# Nanobody mutations against a Prevotella putative quinol monooxygenase

Target, a putative quinol monooxygenase from Prevotella: MIRLNVFFEVKDAAQTAEIKGLCQELVEKSLKDNGNVAYDYFVSGTREGVMMICETWQNEEVLKAHMAAEHFTTLVPKIEALTKNGLKLEQFAF

Starting nanobody: EVQLVESGGGLVQPGGSLRLSCAASGFPLILYYMSWVRQAPGKGLEWIGRIGLAGTTHYNPSLQSLVTISRDNSKNTLYLQMNSLRAEDTATYYCARNDQLNLGAMDYWGQGTTVTVSS

Structure prediction before any mutation:
């Protein structure tokens, strides 16, 4: 299986509701992707504007298909544009 | 093993255009931010720009009108399009993979490809 932890920081606190709405839609659609085991977003309880997306995929092939899906290619650029320093990714195979 | 291999460098006339390629192996490009960096003779490294996970690009403001970064995920290949080249654009051009946890750092570099703009 593959675990991805995707960390990011909202560029402007006023955009927090917008980035959460984009993350909500991404989660809802990604949970339906073939081979998805888990997908959700989180807000840091201690650091203002710090967020993460946690995702688990059965294998690399289903992950690649997810990254080619319309919801990924449409929503991820919008999310990234609202971040201070882009998307920071931790990747684990298990 | 991770490898980055640049190609497409060479001699070009002033005002000309050139597209550089960076063939990546050992990792899927779509999971990483990728950067282009250049080094003119006798100068330090100059960051050109990067491309993000979903194709969003970010450029050095001084170069943004001259360059375009793109990639082809099916070929696992990164590109740098350069237009209106001048003698000062003579440099060795490198592709580099950004560190996933520190996007300001690069963890793997290609060997570089040399572009010479003849006056």
């Amino acid at each position: 299986m593959i675990r991805l932890n995707v960390f990011f920081e909202v560029k402007d606190a006023a955009q927090t509701a917008e980035i959460k709405g984009l993350c909500q839609e991404l989660v809802e659609k990604s949970l339906k992707d073939n081979g998805n085991v888990a997908y959700d977003y989180f807000v840091s309880g201690t650091r203002e504007g710090v967020m993460m997306i946690c995702e688990t995929w059965q294998n690399e092939e289903v992950l690649k298909a997810h990254m080619a899906a319309e919801h990924f290619t449409t929503l991820v650029p919008k999310i990234e544009a609202l971040t201070k320093n882009g998307l920071k990714l931790e990747q684990f195979a298990f | 093993e991770v490898q980055l291999v640049e190609s497409g460098g060479g001699l070009v006339q002033p005002g000309g255009s050139l597209r550089l390629s960076c063939a990546a192996s050992g990792f899927p490009l779509i999971l990483y931010y990728m950067s282009w960096v250049r080094q003119a003779p006798g100068k330090g490294l100059e960051w050109i720009g990067r491309i993000g996970l979903a194709g969003t690009t970010h450029y050095n403001p001084s170069l943004q009108s001259l360059v375009t970064i793109s990639r082809d995920n099916s070929k696992n290949t990164l590109y740098l399009q350069m237009n209106s080249l001048r003698a000062e654009d003579t440099a060795t051009y490198y592709c580099a993979r950004n560190d996933q946890l520190n996007l300001g750092a690069m963890d793997y570099w290609g060997q570089g490809t040399t572009v010479t703009v003849s006056s």

The target site combines a helical face (Leu63, Met67, Val76, Pro77, Glu80) with a loop and strand running from Gly86 to Glu90. All structures and outcomes here are model predictions, so experiments might show something different.

Numbering is sequential along each chain, following no antibody scheme. Mutated positions belong to the binder, and the partners they touch belong to the target. Each step modifies, and is compared with, the current lead, initially the starting nanobody.

## Step 1: L31N+Q100Y+L103I

Leu31 touches Leu63 and Met67, Gln100 shares a backbone hydrogen bond with Leu89, and Leu103 meets Gly86. What does replacing them do?

Result: The modelled interaction gets far weaker, with no reliable pose. Polar asparagine may suit the hydrophobic patch poorly, though its effect is not isolated.

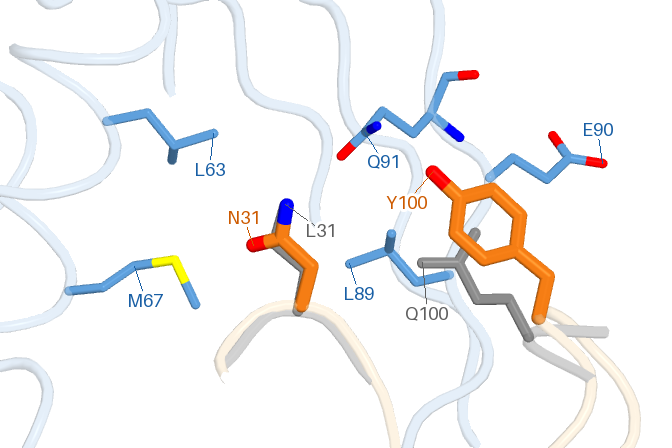
Q100Y+L31N overlaid on the earlier pose near Leu63, Met67 and Leu89, with old side chains gray, new ones orange and target residues blue. The close-ups each come from a single predicted structure, whose polar contacts are dashed; the text goes by what most predictions agree on, which may be fewer bonds.

## Step 2: A54V+Q100F

Ala54 rests against Val76 and Pro77, and Gln100 against Leu89. Do more hydrophobic side chains help?

Result: The variant is far inferior by the score, and its placement is uncertain. Either mutation could cause crowding.

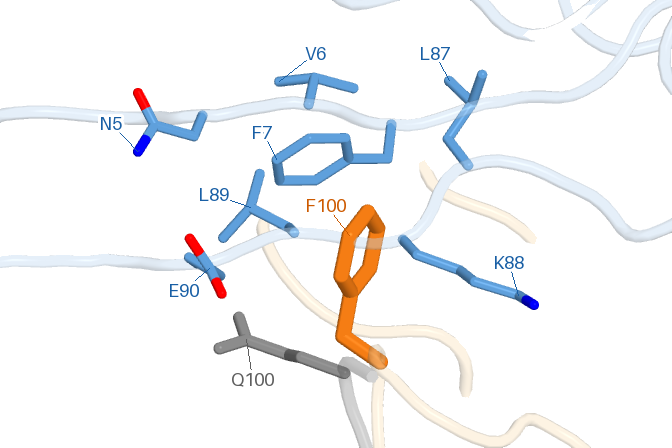
Q100F overlaid on the earlier pose near target Phe7 and Leu89.

## Step 3: A54K+Q100E

What if the same positions, facing Val76, Pro77 and Leu89, carry charges?

Result: No dependable pose emerges, and the modelled interaction weakens greatly. Burying charge against nonpolar residues is probably costly.

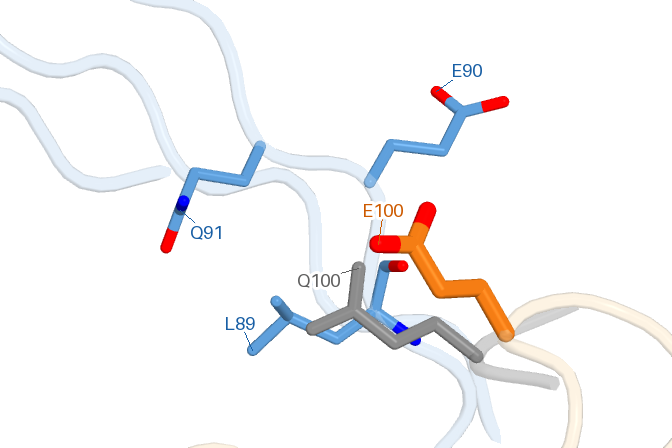
Q100E overlaid on the earlier pose near target Leu89 and Glu90.

## Step 4: T56N+Q100R+L101G

Thr56 hydrogen-bonds to Glu80, while Gln100 and Leu101 lie against Leu89 and Glu90. How does this combination fare?

Result: It is superior by the score and becomes the current lead. Asn56 keeps the Glu80 bond and adds Pro77. Arg100 trades the backbone bond for contact with Lys88, and Gly101 only grazes the target. Binder Leu31, Leu53 and Leu103 gain Gln91, Leu89 and Asn85 respectively, suggesting a better overall fit.

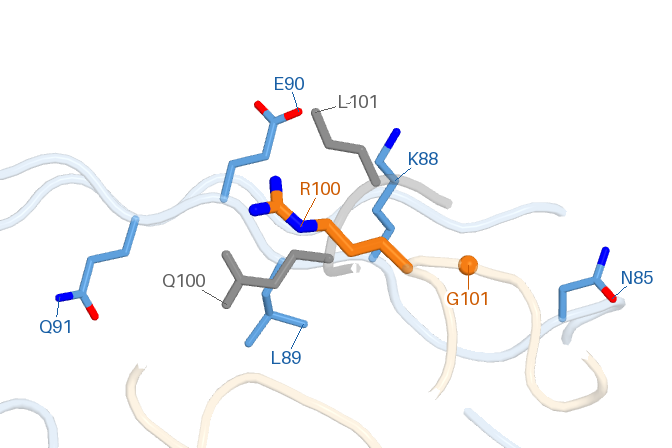
Q100R+L101G beside target Lys88, Leu89 and Glu90.

## Step 5: I30F

Ile30, in CDR1, touches only Met67. What does an aromatic ring do here?

Result: The modelled interaction gets stronger, and Phe30 is carried forward. It reaches Glu60, Leu63, Lys64 and Met67. The ring probably covers more of the helix, where even charged side chains offer nonpolar stems.

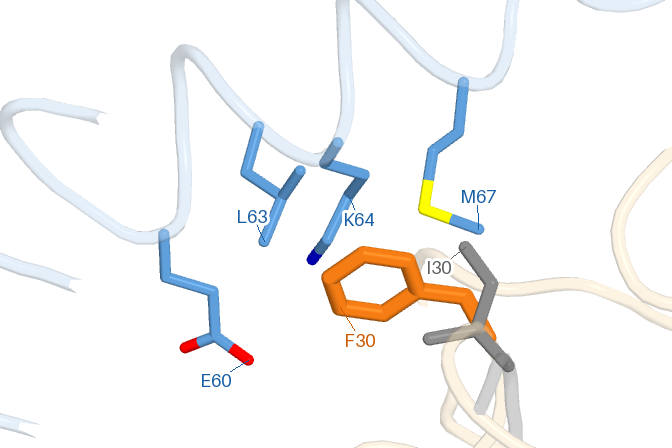
I30F beside target Glu60, Leu63, Lys64 and Met67.

## Step 6: L31Q+L53Y+A54F

Leu31 contacts Met67 and Gln91. In CDR2, Leu53 sits among Phe72, Leu87 and Leu89, and Ala54 against Phe72 and Pro77. How do an amide and two rings compare?

Result: They are far inferior by the score, leaving the pose unresolved. The rings may overfill the space around Phe72.

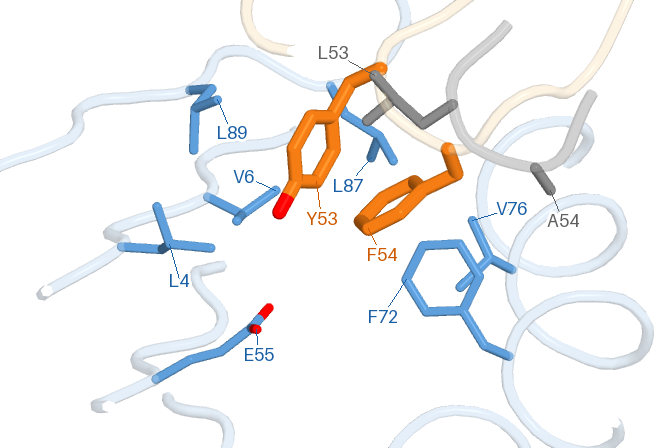
A54F+L53Y near target Phe72, Val76 and Leu87.

## Step 7: L31I+Y33V+R100W

Tyr33 hydrogen-bonds to Glu80 and the Leu87 backbone, Leu31 touches Met67 and Gln91, and Arg100 now rests on Leu89. What follows from changing them?

Result: The modelled interaction becomes much weaker, without a trustworthy pose. Valine cannot make tyrosine's hydrogen bonds, which may contribute.

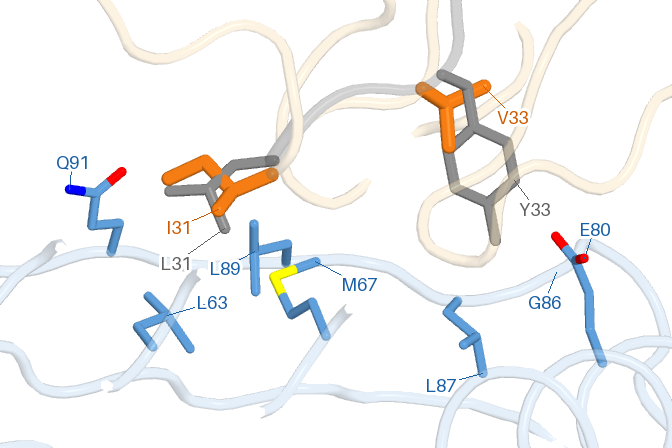
L31I+Y33V near target Met67, Glu80 and Leu87.

## Step 8: A54V

Ala54 meets Phe72 and Pro77. What do two extra methyl groups do on their own?

Result: Valine is far inferior by the score, and the binder has no settled placement. Space here appears very tight, which could also account for steps 2, 3 and 6.

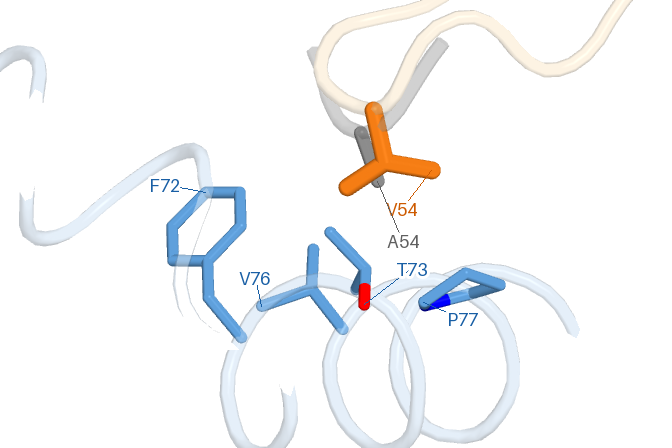
A54V near target Phe72, Val76 and Pro77.

## Step 9: F30Q+L53I+N56V

Phe30 covers the Met67 helix, Leu53 touches Phe72, Leu87 and Leu89, and Asn56 bonds to Glu80. Do these replacements suit them?

Result: A much weaker modelled interaction follows, with no clear pose. Losing both the ring and the hydrogen bond is a plausible cause.

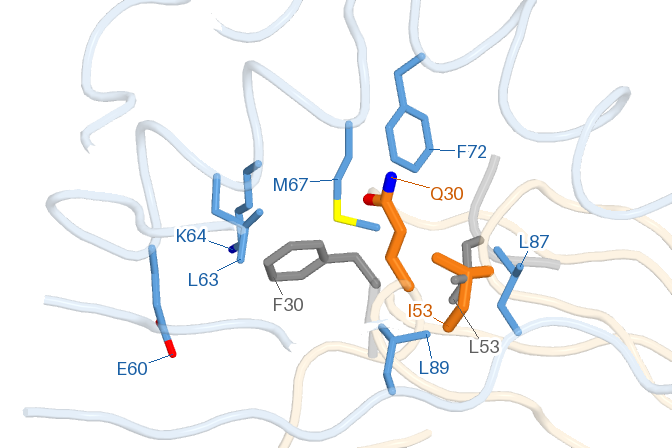
L53I+F30Q near target Met67, Phe72 and Leu87.

## Step 10: P28S+F30S+N56T+G101T

Pro28 skims Glu60 and Gln91, and Gly101 skims Asn85 through Lys88. Phe30 lies along the Met67 helix, and Asn56 meets Pro77 and Glu80. How do small hydroxyl-bearing residues perform?

Result: By the score, they are far inferior. The pose shifts, Ser30 only brushes Met67, and binder Leu53 loses Phe72 and Leu89. Thr56 still bonds to Glu80, so lost packing seems the likelier cause.

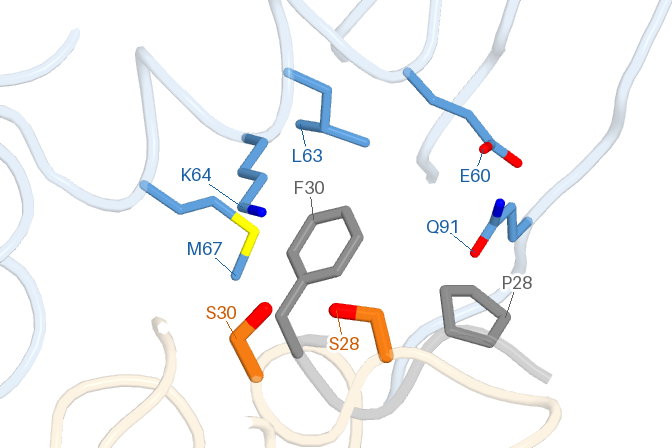
F30S+P28S near target Glu60, Met67 and Gln91.

## Step 11: N56T

Asn56 touches Pro77 and hydrogen-bonds to Glu80. What does threonine alone change?

Result: The modelled interaction gets weaker. Thr56 keeps Pro77 but loses the bond. Threonine does make that bond in the starting design and step 10, so its shorter reach may leave it more dependent on the pose.

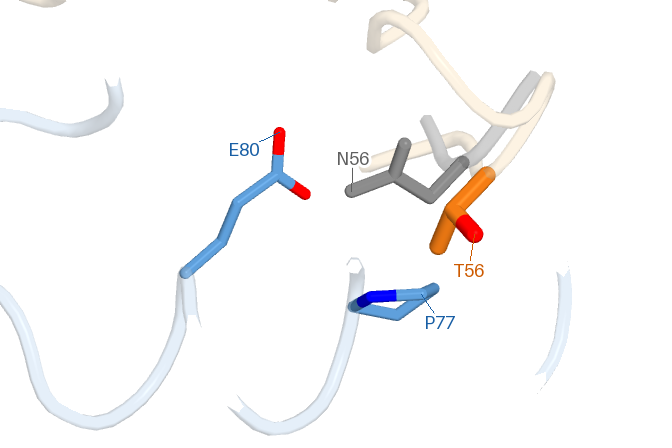
N56T beside target Pro77 and Glu80.

## Step 12: L31Y+Y33K+L53I+R100W

Leu31 contacts Met67, Tyr33 bonds to Glu80 and Leu87, and Leu53 and Arg100 both touch Leu89. Where does this set rank?

Result: It is far inferior by the score and cannot be placed reliably. Bulk at 31 or 100 might interfere, but the individual effects are inseparable.

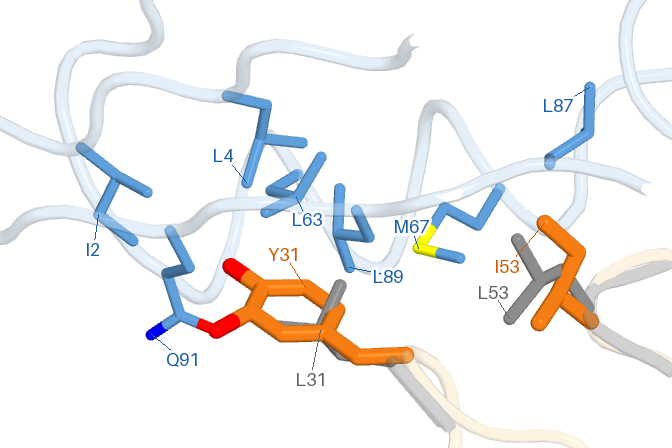
L31Y+L53I near target Leu63, Met67 and Leu89.

## Step 13: R100L+G101L

In CDR3, Arg100 rests on Leu89, while Gly101 grazes Asn85 through Lys88. What do two leucines bring?

Result: The modelled interaction weakens sharply. Leu100 retains Leu89 and Leu101 hardly reaches Lys88, while binder Leu53 loses Leu87 and binder Leu103 loses Asn85. The cost may lie in these indirect losses.

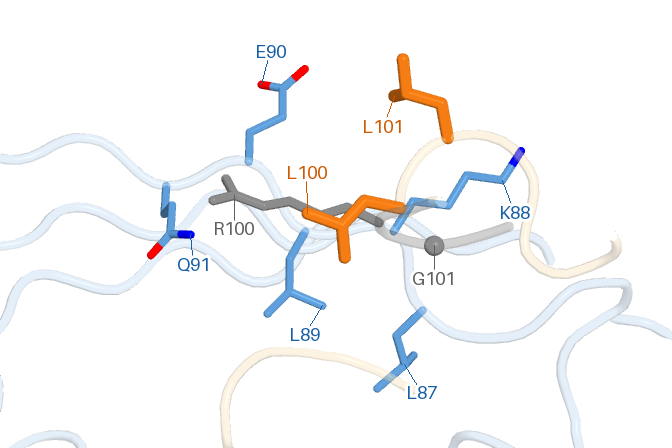
R100L+G101L beside target Lys88 and Leu89.

## Step 14: P28V+F30L+Y33F+G101S

Pro28 and Gly101 make only glancing contacts, Phe30 covers the Met67 helix, and Tyr33 bonds to Glu80 and Leu87. What do these mostly conservative mutations do?

Result: The variant is far inferior by the score, its pose undetermined. Removing the ring at 30 and the hydroxyl at 33 may both matter.

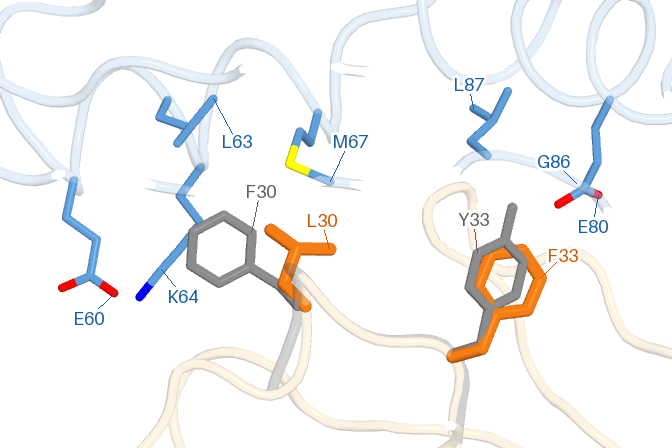
Y33F+F30L overlaid on the earlier pose near target Met67, Glu80 and Leu87.

## Step 15: F30V+N56Y

Phe30 spans Glu60 to Met67, and Asn56 meets Pro77 and Glu80. What if the first shrinks and the second grows?

Result: The modelled interaction gets much weaker, and the pose moves. Val30 reaches only Met67, while Tyr56 touches Pro77, Glu80 and Ala81 without a hydrogen bond. Binder Leu53 loses Phe72 and Leu87. A new backbone bond from binder Arg100 to Leu89 apparently cannot compensate.

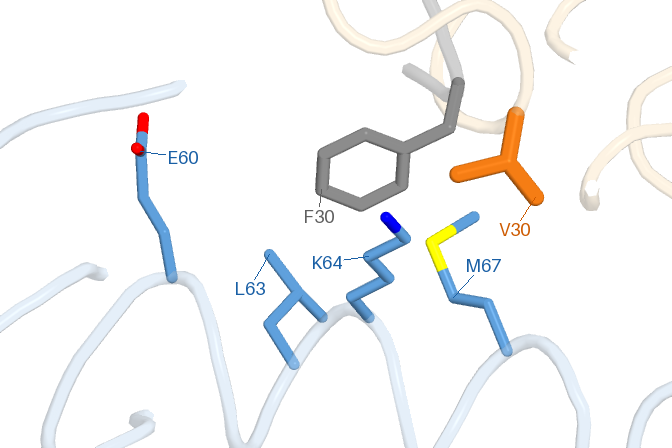
F30V near target Leu63, Lys64 and Met67.

## Step 16: R100Q+G104D

Arg100 lies against Leu89, and Gly104 has no consistent partner. How does a more negative CDR3 fare?

Result: Superior by the score, this variant becomes the current lead. Gln100 touches Lys88 and Leu89, and binder Tyr32 gains a hydrogen bond to Gln91. Asp104 makes no lasting contact. Reduced repulsion near Lys88 may help, through either mutation.

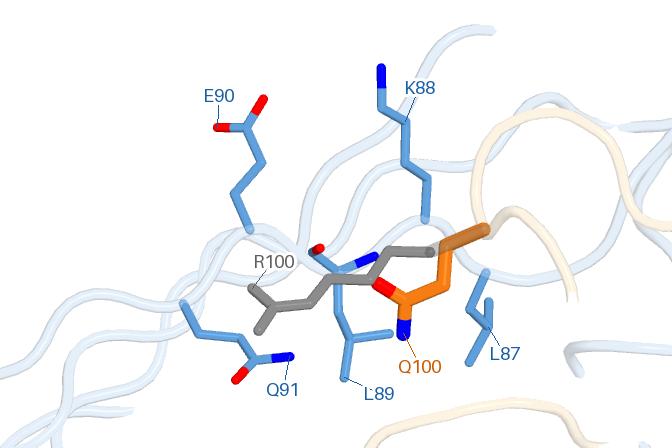
R100Q beside target Lys88, Leu89 and Gln91.

## Step 17: Y33K+L53R+G101L+L103D

Tyr33 bonds to Glu80 and Leu87, Leu53 sits among Phe72, Leu87 and Leu89, Gly101 brushes Lys88, and Leu103 touches Asn85. What happens with three charges and a leucine?

Result: The modelled interaction strengthens, and all four mutations are kept. Lys33 forms a salt bridge with Glu80. Arg53 lies along Met67 and Leu89 and hydrogen-bonds to the Leu87 backbone, so the pair seems to share tyrosine's former roles. Leu101 rests on Lys88.

Binder Gln100 regains its backbone bond with Leu89 and framework Asn73 adds one to target Lys64, though binder Tyr32 loses Gln91. Asp103 sits near the like-charged Glu80, a contact that does not explain the gain.

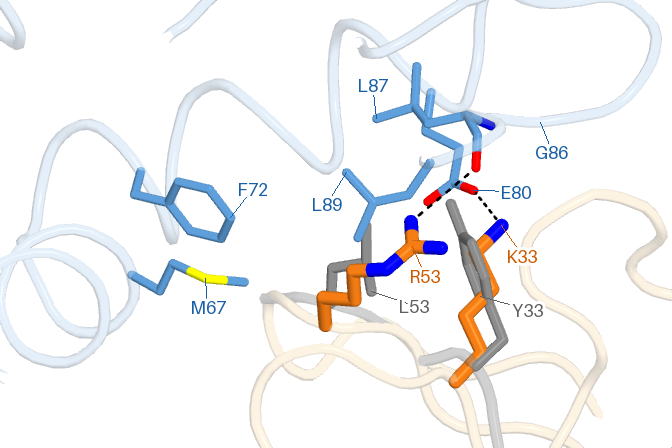
L53R+Y33K beside target Met67, Glu80, Leu87 and Leu89.

## Step 18: K33H+R53M+A54H+L101E

Lys33 pairs with Glu80, Arg53 bonds to Leu87, Ala54 meets Phe72, Val76 and Pro77, and Leu101 touches Lys88. How do their replacements compare?

Result: They are far inferior by the score and yield no credible pose. Lost polar bonds and crowding at 54 are likely contributors.

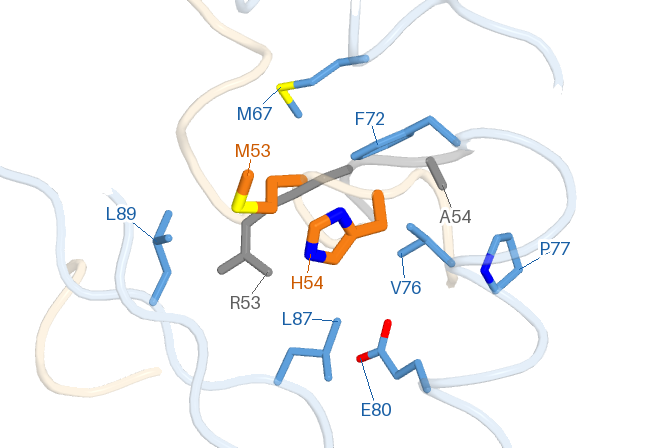
A54H+R53M near target Phe72, Pro77 and Leu87.

## Step 19: F30K+A54L+N56K

Phe30 covers the Met67 helix, Ala54 faces Phe72, Val76 and Pro77, and Asn56 bonds to Glu80. What do two lysines and a leucine do?

Result: The modelled interaction is far weaker, with the placement in doubt. Leucine probably overfills position 54, and Lys30 may repel target Lys64.

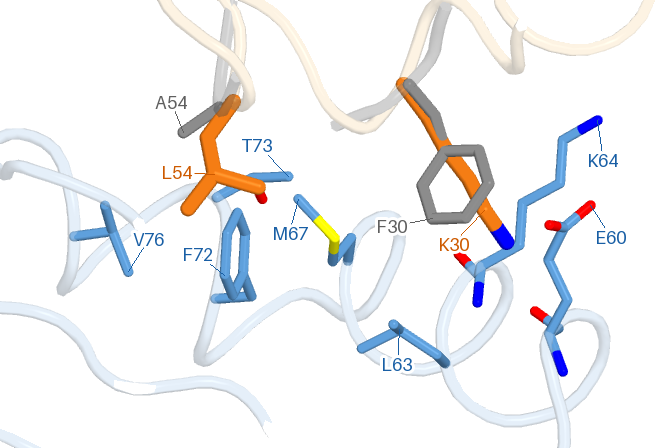
A54L+F30K overlaid on the earlier pose near target Lys64, Met67 and Phe72.

## The final design

The step 17 variant ranks highest. It is far superior to the start by the score and has a confidently predicted interface. Its net mutations are I30F+Y33K+L53R+T56N+L103D+G104D.

Final sequence: EVQLVESGGGLVQPGGSLRLSCAASGFPLFLYKMSWVRQAPGKGLEWIGRIGRAGNTHYNPSLQSLVTISRDNSKNTLYLQMNSLRAEDTATYYCARNDQLNDDAMDYWGQGTTVTVSS

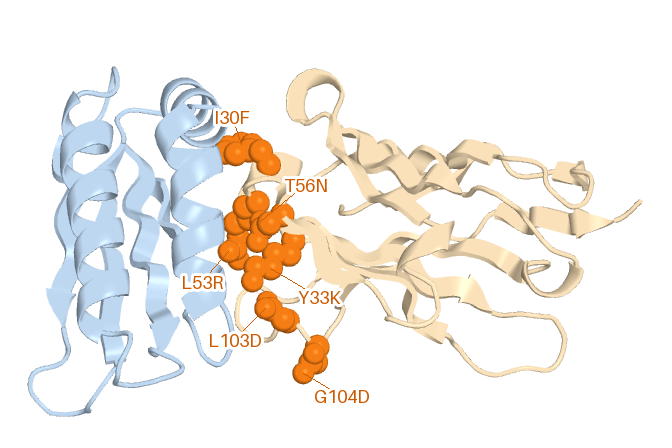
The final complex, with the target pale blue, the binder pale orange and side chains that differ from the start as orange spheres.

## What this target wants

On the helical face, the predictions favor an aromatic ring at binder position 30 to cover Glu60, Leu63, Lys64 and Met67, a small alanine at 54 against Phe72, Val76 and Pro77, and asparagine at 56 to reach Glu80. Single mutations support each choice.

Evidence elsewhere comes from combined mutations. It favors leucine at 31 against Met67, a hydrogen-bond donor or positive charge at 33 for Glu80, and glutamine at 100 along Leu89. Position 53 accepts leucine or, alongside Lys33, an arginine whose nonpolar stem can pack while it bonds to the Leu87 backbone.

The predictions argue against enlarging position 54, giving up the ring at 30, or removing bonds to Glu80 and Leu87 without replacing them.